Biochemist: Our target is an immunity repressor, a name usually given to phage proteins that keep viral genes switched off, and the sequence here may be only one domain of it. The binder is an 85-residue minibinder. Everything we discuss, structures and outcomes alike, is computed; nothing has been measured.
Target sequence: MITDNGNEGSAMALRKVRVSARVIGHLEGSDAWQSGQRVVESGYERQSTVDMTEAIKAARRRKDGSVTVELDDEQRDALYSMADVMAIGAADNVTAPGDPYGDNDAVSDLNAARALMRQLKRLETS
Starting binder sequence: MLEDLYERFIDAIDAAVPDEDEREAVKEEIKRQYEEFEEKASSVDPDDPRARRKLRRKFLVEGLLLLARALPPLYRVFRRQLRLI

Computed backbone of the complex, before any changes:
């Protein structure tokens, strides 16, 4: 069964994505989240990133703090990239235990980022 | 302390972003982040090299997040160019 996952011009094909509270909290707490907003105000941020961010901010939080959003292929690519960045940061913190400025939740951050990346990759192939 | 990483961001943006307006807007924002992080670096205990390493990692992550948000089609190029850090 071959489905159109958006690689071939199906940018309007929305797929449901669940985003954990830990991923949301990491992104909302970063200076890059705020800096991206300033780039949007100057007119240079991609609309897909703007739309994805707004959908997450507007979504109803479940009891566990997660949200479900409907994202097209470009929006899912943007989210995948941001999860990859979170994983990069978390992995570095895991490899430097005992750092007094380290992220005490580095393993949890890494697991949450990679779980989102696996979910998004599964949607590419279905 | 962060200048080498900042210069790598600038070089990556210059190499990968053909549109002058997009390129300069993203470079301006990376420069603002760099200046904020260098100010934070002045507050880090100079006898604590682990704290300096953590601040450097945070600058790296925040810069990559900005690029992923602002320039998602080019993110894989940026990630590859910056992995040598």
């Amino acid at each position: 069964m071959i489905t159109d996952n958006g690689n071939e011009g199906s940018a309007m094909a929305l797929r449901k994505v669940r985003v954990s509270a830990r991923v949301i909290g990491h992104l909302e707490g970063s200076d890059a989240w705020q800096s991206g907003q300033r780039v949007v105000e100057s007119g240079y941020e991609r609309q897909s990133t703007v739309d994805m961010t707004e959908a997450i901010k507007a979504a109803r939080r479940r009891k566990d703090g997660s949200v479900t959003v409907e994202l097209d292929d470009e929006q899912r690519d943007a989210l995948y990239s941001m999860a990859d960045v979170m994983a990069i940061g978390a992995a570095d913190n895991v490899t430097a235990p005992g750092d007094p400025y380290g992220d005490n939740d580095a393993v949890s951050d890494l697991n949450a980022a990679r779980a989102l990346m696996r979910q998004l990759k599964r949607l590419e192939t279905s | 302390m962060l200048e080498d990483l900042y210069e790598r961001f600038i070089d990556a943006i210059d190499a990968a972003v053909p549109d002058e307006d997009e390129r300069e807007a993203v470079k301006e924002e990376i420069k603002r982040q760099y200046e904020e992080f260098e100010e934070k670096a002045s507050s880090v205990d100079p006898d604590d090299p682990r704290a300096r390493r953590k601040l450097r990692r945070k600058f790296l992550v925040e810069g990559l997040l900005l690029l992923a948000r602002a320039l998602p089609p080019l993110y894989r190029v940026f990630r590859r160019q910056l992995r040598l850090i």
What does the site look like?

Structural biologist: It is mostly helical, with a few loop residues at its edges. Nonpolar target residues such as Ala32, Val39, Met82, Val85 and Ile88 sit among charged ones, including Glu45, Arg46, Asp77 and Asp84. The starting binder is modelled against it mainly through helices 2, 3 and 4. Leu64 and Leu65 on helix 3 cover Val85, for example, while Arg79 on helix 4 pairs with Asp84.

Biochemist: Take helix 3 first. What does L66E do, putting an acid where there is a leucine?

Structural biologist: It is predicted to impair binding, so the starting design remains the working design. The binder's Leu66 only grazes the target's Ala32, and the model finds no reliable pose with Glu66. A likely reason is that a charged side chain is poorly suited to a spot beside a nonpolar alanine, though so slight a contact explains only part of the result.

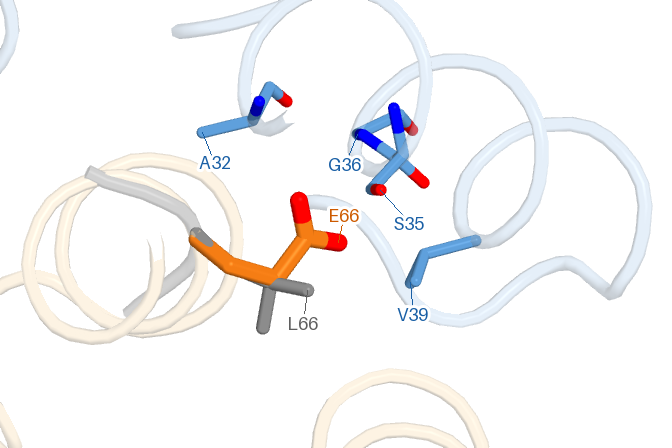
L66E in close-up, laid onto the earlier design's pose, with the old side chain gray, the new one orange and the target's Ala32, Ser35, Gly36 and Val39 blue. In every panel, a dashed line is a polar contact in that particular model; the text counts only contacts that most of the models share.

Biochemist: Next come three replacements at once, M1S/E22Q/K58A: one at the N-terminus, one on helix 2 and one on helix 3.

Structural biologist: Together they are predicted to improve binding, and this becomes the working design. The contacts don't show why. Glu22 had packed against the target's Tyr44 and formed a salt bridge with Arg46, and Gln22 keeps neither. Positions 1 and 58 have no steady target contact before or after. The gain belongs to the set, since nothing here separates the three.

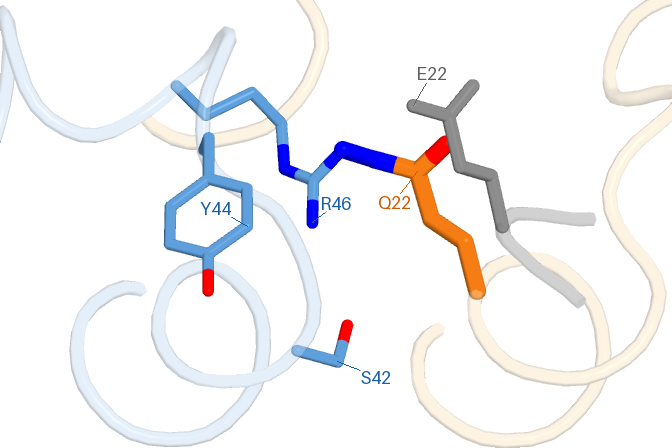
E22Q in close-up, with the target's Ser42, Tyr44 and Arg46.

Biochemist: What about R53M, which trades a charged side chain on helix 3 for a nonpolar one?

Structural biologist: It is predicted to be very harmful, and the working design stands. Arg53 has no steady contact with the target, so the interface offers no explanation. The model simply loses its confident pose when methionine is there.

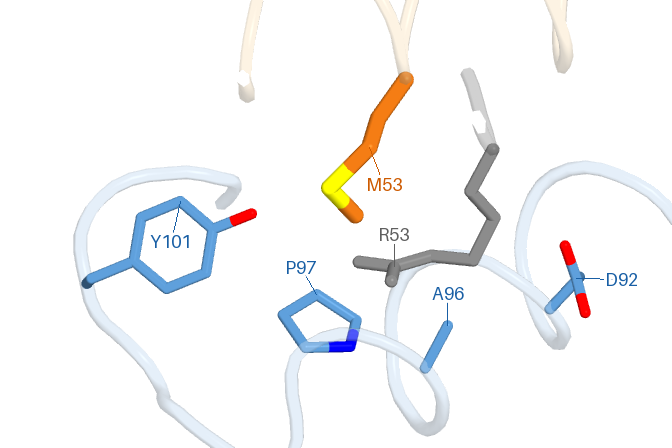
R53M in close-up, with the target's Asp92, Ala96, Pro97 and Tyr101.

Biochemist: Now R32F/R69H/A70E, one replacement on helix 2 and two on helix 3.

Structural biologist: The combination is predicted to bind much worse, so it is dropped. Arg32 had a salt bridge with the target's Asp31 and a hydrogen bond to Ser35, with Arg38 as an unfavorable like charge nearby. Arg69 hydrogen-bonded to the backbone of Trp33 and to Gln37 and Thr53, and Ala70 packed against Val39. Phenylalanine cannot replace the salt bridge, which may contribute, but the three effects can't be separated.

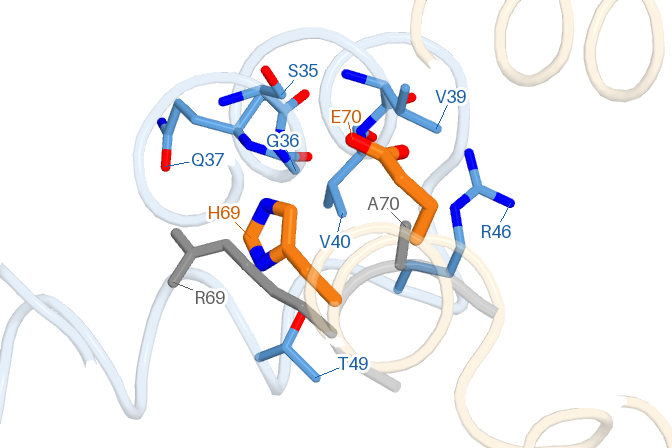
R69H and A70E in close-up, laid onto the earlier pose, with the target's Ser35, Gly36, Gln37, Val39, Val40, Arg46 and Thr49.

Biochemist: E29D on helix 2 keeps the charge and shortens the side chain. How does it fare?

Structural biologist: It is predicted to impair binding strongly, and the working design is unchanged. Glu29 pairs with the target's Arg38 and also lies against Val39. Aspartate has the same charge but is one carbon shorter, so it probably reaches these partners less well.

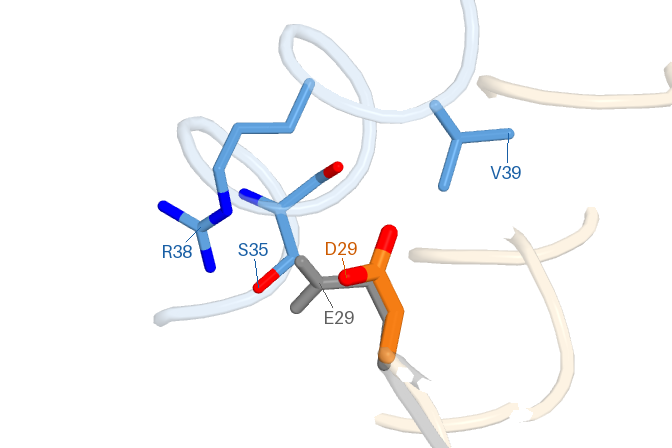
E29D in close-up, laid onto the earlier pose, with the target's Ser35, Arg38 and Val39.

Biochemist: And L64Y, an aromatic residue in place of a leucine on helix 3?

Structural biologist: That is predicted to be very harmful; Leu64 stays. The leucine packs against the target's Val85. Tyrosine is bulkier and carries a polar hydroxyl, so it may not fit the space that leucine fills, but without a dependable pose for the variant that remains a guess.

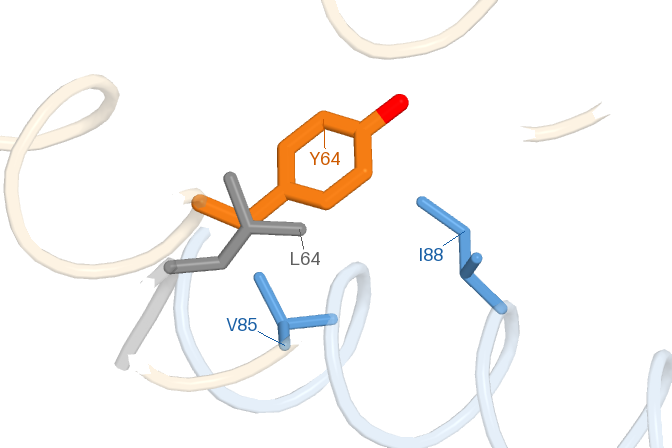
L64Y in close-up, with the target's Val85 and Ile88.

Biochemist: Its neighbor, then: L65A, which trims the side chain to a methyl group.

Structural biologist: This design is predicted to bind worse, and it is not carried forward. Leu65 touches three nonpolar target residues, Ala32, Met82 and Val85. Alanine is also nonpolar but much smaller, so it presumably buries less surface against them.

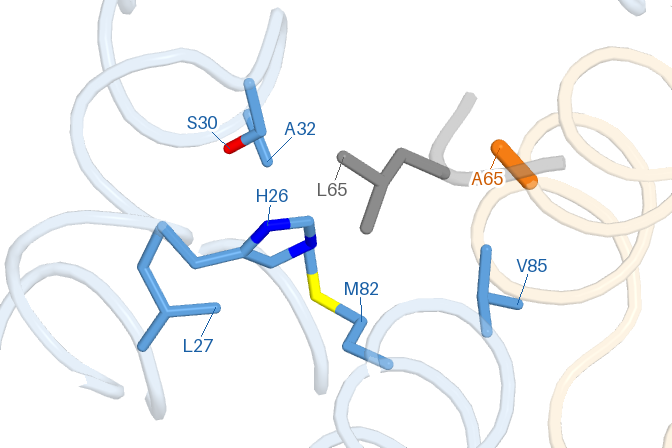
L65A in close-up, with the target's His26, Leu27, Ser30, Ala32, Met82 and Val85.

Biochemist: Then a helix 3 triple, E62A/L65K/A68G.

Structural biologist: It is predicted to be very harmful, and the working design holds. The side chain of Glu62 hydrogen-bonds to the backbone of the target's Asp31 and Ala32, Leu65 has the nonpolar contacts just described, and Ala68 packs against Ser81 and Met82. A charged lysine among nonpolar residues is a plausible problem, but this set can't assign the loss to one position.

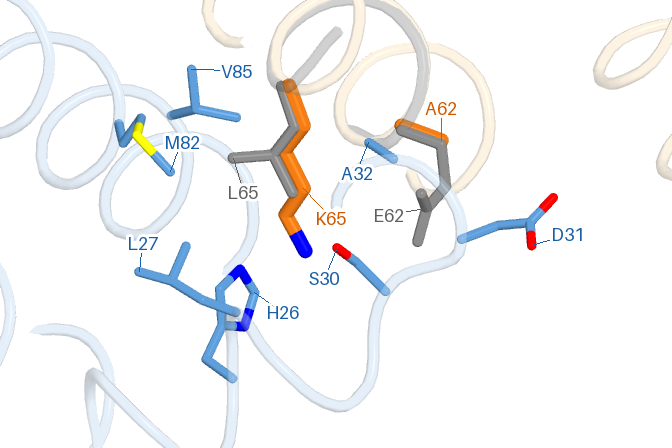
E62A and L65K in close-up, laid onto the earlier pose, with the target's His26, Leu27, Ser30, Asp31, Ala32, Met82 and Val85.

Biochemist: A68K tests that last position by itself, with a long, charged side chain.

Structural biologist: It is predicted to impair binding strongly, so Ala68 is kept. The alanine sits against the target's Ser81 and Met82. Lysine is far larger and charged, and it probably can't be accommodated where a methyl group fits.

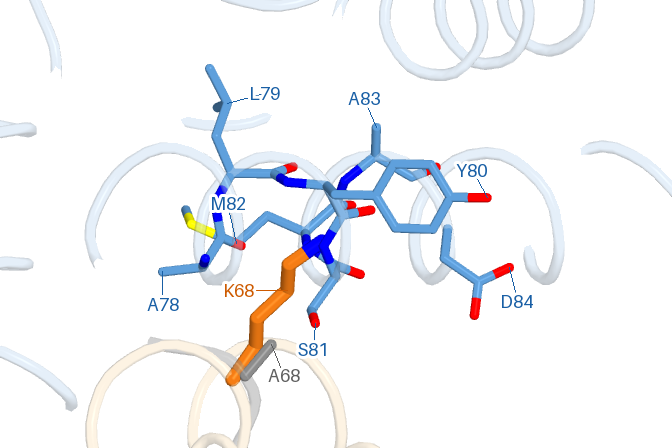
A68K in close-up, laid onto the earlier pose, with the target's Ala78, Leu79, Tyr80, Ser81, Met82, Ala83 and Asp84.

Biochemist: What of E62R/Y75T/R76E, which reverses two charges and removes an aromatic ring?

Structural biologist: The set is predicted to bind much worse and is set aside. Glu62 holds the backbone of the target's Asp31 and Ala32, Tyr75 packs on Ser81 and Val85 and hydrogen-bonds to Asp84, and Arg76 forms a salt bridge with Asp77. Glutamate at 76 would face that aspartate with like charge, a likely penalty, though the share due to each replacement is unknown.

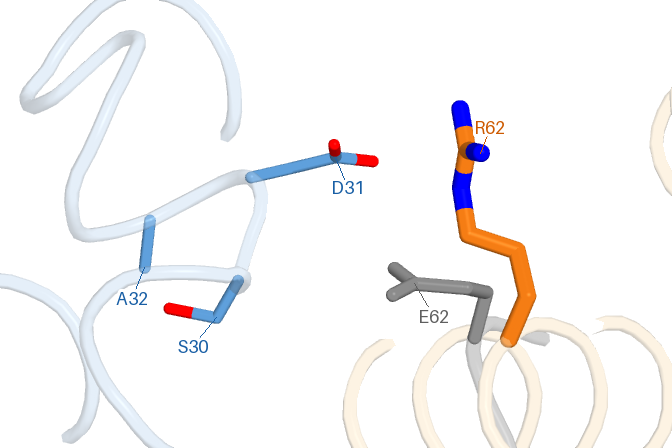
E62R in close-up, with the target's Ser30, Asp31 and Ala32.

Biochemist: On helix 4, how does R79H do?

Structural biologist: It is predicted to be very harmful, and Arg79 remains. Arginine makes a salt bridge with the target's Asp84 and packs against Ile88. Histidine is shorter and mostly uncharged near neutral pH, so it is probably a weaker partner for the aspartate.

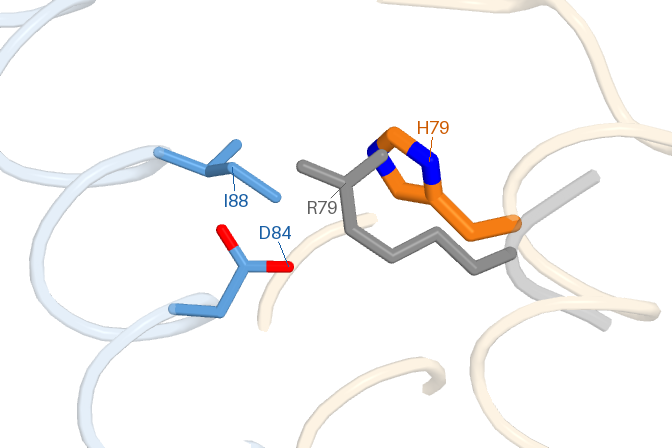
R79H in close-up, with the target's Asp84 and Ile88.

Biochemist: Back to position 65 with L65G, which removes the side chain altogether.

Structural biologist: It is predicted to impair binding, and the working design keeps its leucine. The contacts at stake are again Ala32, Met82 and Val85 on the target. Glycine has no side chain to cover them, which fits the result for alanine. Glycine also tends to loosen helices, so lost contact may not be the only cause.

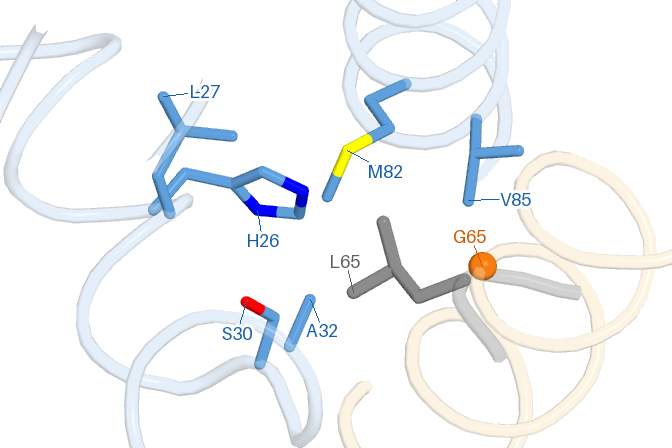
L65G in close-up, with the target's His26, Leu27, Ser30, Ala32, Met82 and Val85.

Biochemist: R69A, also on helix 3, swaps a long charged side chain for a small one. What happens?

Structural biologist: It is predicted to improve binding by a large margin, and it becomes the working design. Arg69 had hydrogen bonds to the target's Trp33 backbone, Gln37 and Thr53. Ala69 gives those up, packs against Trp33 and Gly36, and uses its own backbone to hydrogen-bond to Thr49. Elsewhere, Leu66 and Ala70 now pack on Gly36, and Arg50 gains a salt bridge with Asp99. There are losses too, including the salt bridge between Glu29 and Arg38. My inference is that a small side chain lets helix 3 sit more snugly here.

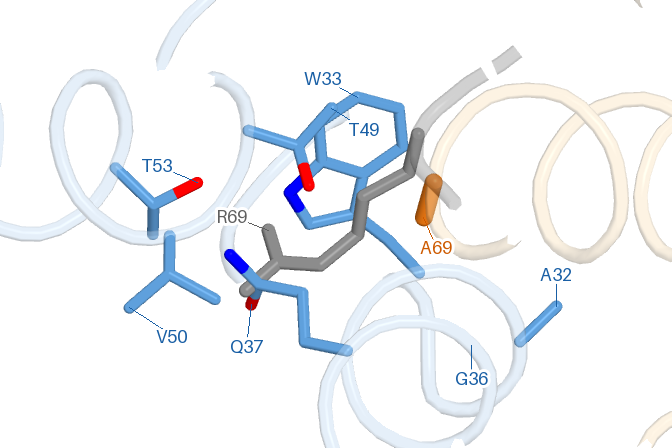
R69A in close-up, with the target's Ala32, Trp33, Gly36, Gln37, Thr49, Val50 and Thr53.

Biochemist: With that in place, consider L60A/L66P/A68G, all on helix 3.

Structural biologist: It is predicted to be very harmful, so nothing changes. Leu66 now packs on the target's Ser35 and Gly36, while Leu60 and Ala68 make only marginal contacts. Proline generally disrupts the middle of a helix, which makes it a reasonable suspect, but the three replacements were not separated.

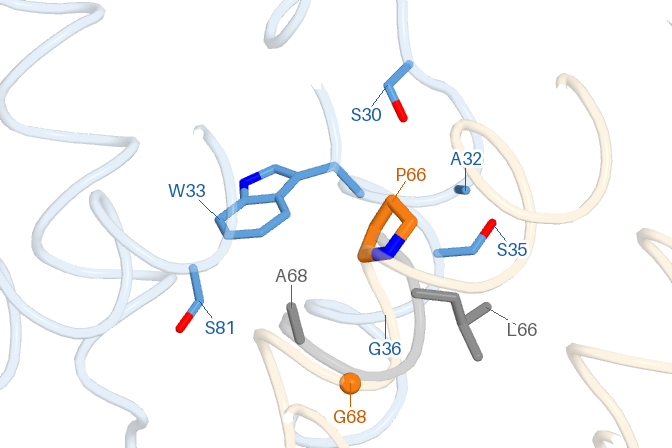
L66P and A68G in close-up, laid onto the earlier pose, with the target's Ser30, Ala32, Trp33, Ser35, Gly36 and Ser81.

Biochemist: V44I is a subtle one, a single extra carbon in a loop.

Structural biologist: It is predicted to bind better, and it joins the working design. Neither Val44 nor Ile44 has a steady target contact, and the only listed change elsewhere is that Leu66 no longer packs on the target's Ser35. The contacts therefore leave the improvement unexplained.

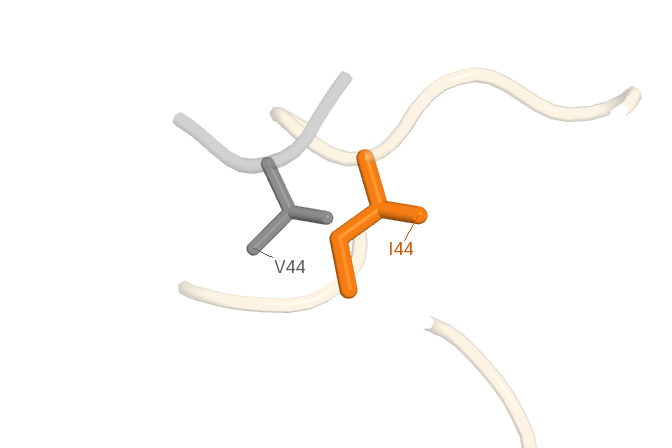
V44I in close-up, with no target residue close enough to be drawn.

Biochemist: How about L66Y/R79I/R83W, with one replacement on helix 3 and two on helix 4?

Structural biologist: Together they are predicted to impair binding strongly, and they are rejected. Leu66 packs on the target's Ala32, Arg79 pairs with Asp84 and lies on Ile88, and Arg83 has no steady contact. Isoleucine cannot form the salt bridge with Asp84, which probably costs something, but the blame can't be divided.

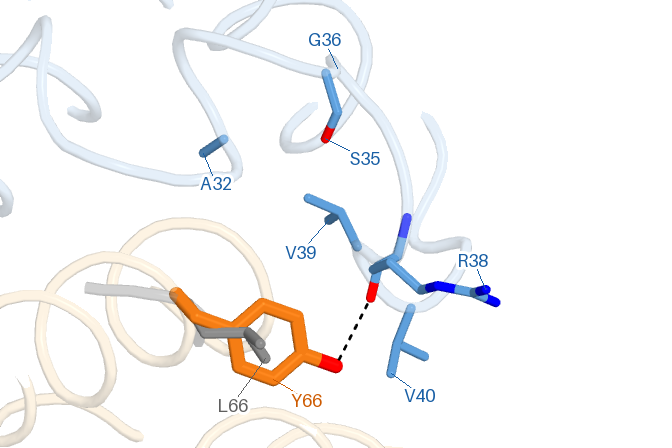
L66Y in close-up, with the target's Ala32, Ser35, Gly36, Arg38, Val39 and Val40.

Biochemist: Q22E/R32K/R76H returns position 22 to its original glutamate and alters two arginines.

Structural biologist: This design is predicted to bind much worse, so Gln22 and both arginines stay. Gln22 now packs on the target's Val40, and Arg76 has its salt bridge with Asp77; Arg32 currently has no steady contact. Histidine, mostly neutral, is likely a poorer match for Asp77, yet the set doesn't show which replacement matters most.

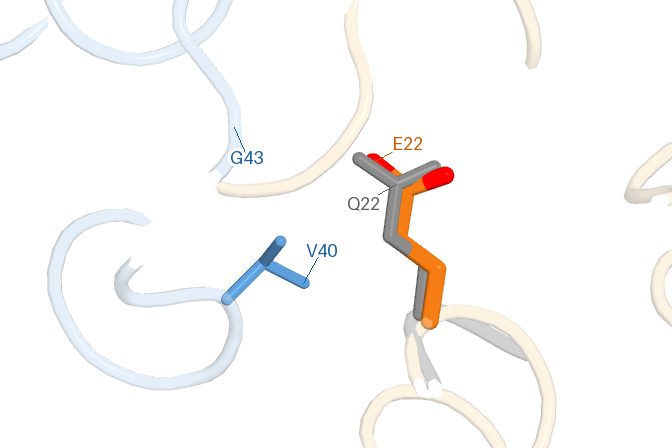
Q22E in close-up, laid onto the earlier pose, with the target's Val40 and Gly43.

Biochemist: And A69K, which puts a long, positive side chain back at 69?

Structural biologist: It is predicted to be very harmful, and Ala69 is retained. The alanine packs against the target's Trp33 and Gly36, with its backbone bonded to Thr49. Lysine's length and charge probably don't suit that close packing, in line with what R69A suggests.

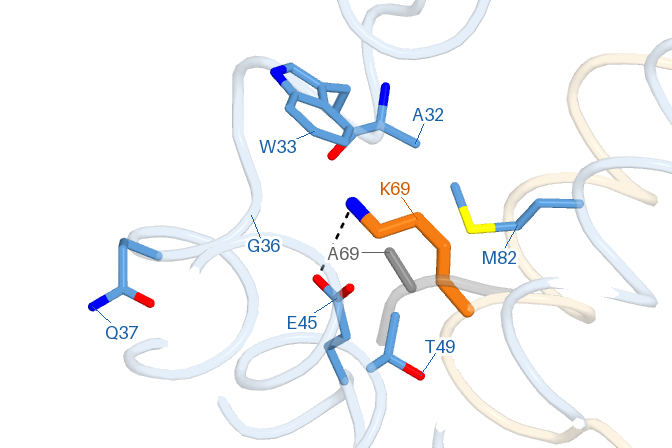
A69K in close-up, with the target's Ala32, Trp33, Gly36, Gln37, Glu45, Thr49 and Met82.

Biochemist: Next door, A70T is a much smaller step.

Structural biologist: Even so, it is predicted to impair binding strongly, and the working design is left as it was. Ala70 packs on the target's Gly36. Threonine is bulkier and more polar, so it may be crowded there.

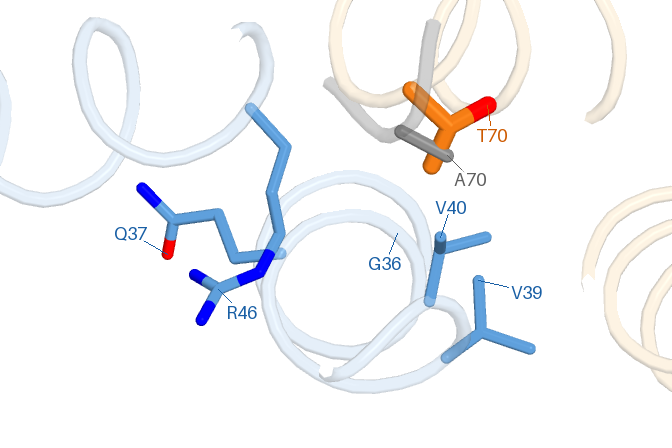
A70T in close-up, laid onto the earlier pose, with the target's Gly36, Gln37, Val39, Val40 and Arg46.

Biochemist: That was the last one. Which design is the overall best?

Structural biologist: The one carrying M1S/E22Q/V44I/K58A/R69A, which is predicted to bind far better than the start.
Final binder sequence: SLEDLYERFIDAIDAAVPDEDQREAVKEEIKRQYEEFEEKASSIDPDDPRARRKLRRAFLVEGLLLLAAALPPLYRVFRRQLRLI

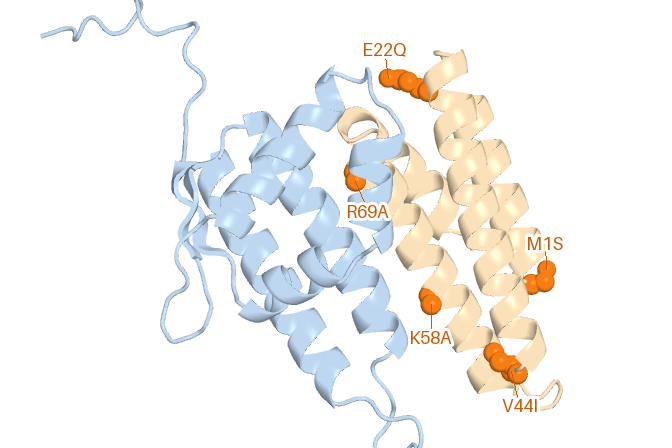
The whole final complex, with the target pale blue, the binder pale orange and the side chains that differ from the start shown as orange spheres.

Biochemist: So what does this target want from a binder?

Structural biologist: The predictions favor a helix 3 that is nonpolar and closely fitted. Leucine suits position 65, against the target's Trp33, Met82 and Val85; alanine and glycine both do worse there. Leucine also suits 64, where tyrosine fails, and 66, where glutamate does.

Positions 68, 69 and 70 favor alanine. Lysine is harmful at 68 and 69, and threonine at 70. Glycine at 68 appears only in failed combinations, so it remains unresolved.

Around that core, charges should match. Arg79 opposite Asp84 is the best supported, since histidine alone is harmful. Arg76 with Asp77, Tyr75 with Asp84 and Glu62 beside Ala32 look useful, but were replaced only in groups. Arg50, paired with Asp99, was never tested. At 29, glutamate is favored over the shorter aspartate, even though its salt bridge is absent from the final model.

Biochemist: And what should a designer avoid?

Structural biologist: Long or charged side chains where helix 3 lies close to the target, and shortened ones where reach seems to matter. Nor should hydrogen bonds be counted as an end in themselves: Arg69 had several, and alanine is still predicted to be better. Finally, treat positions without contacts carefully. R53M is harmful and V44I helpful, and the interface explains neither.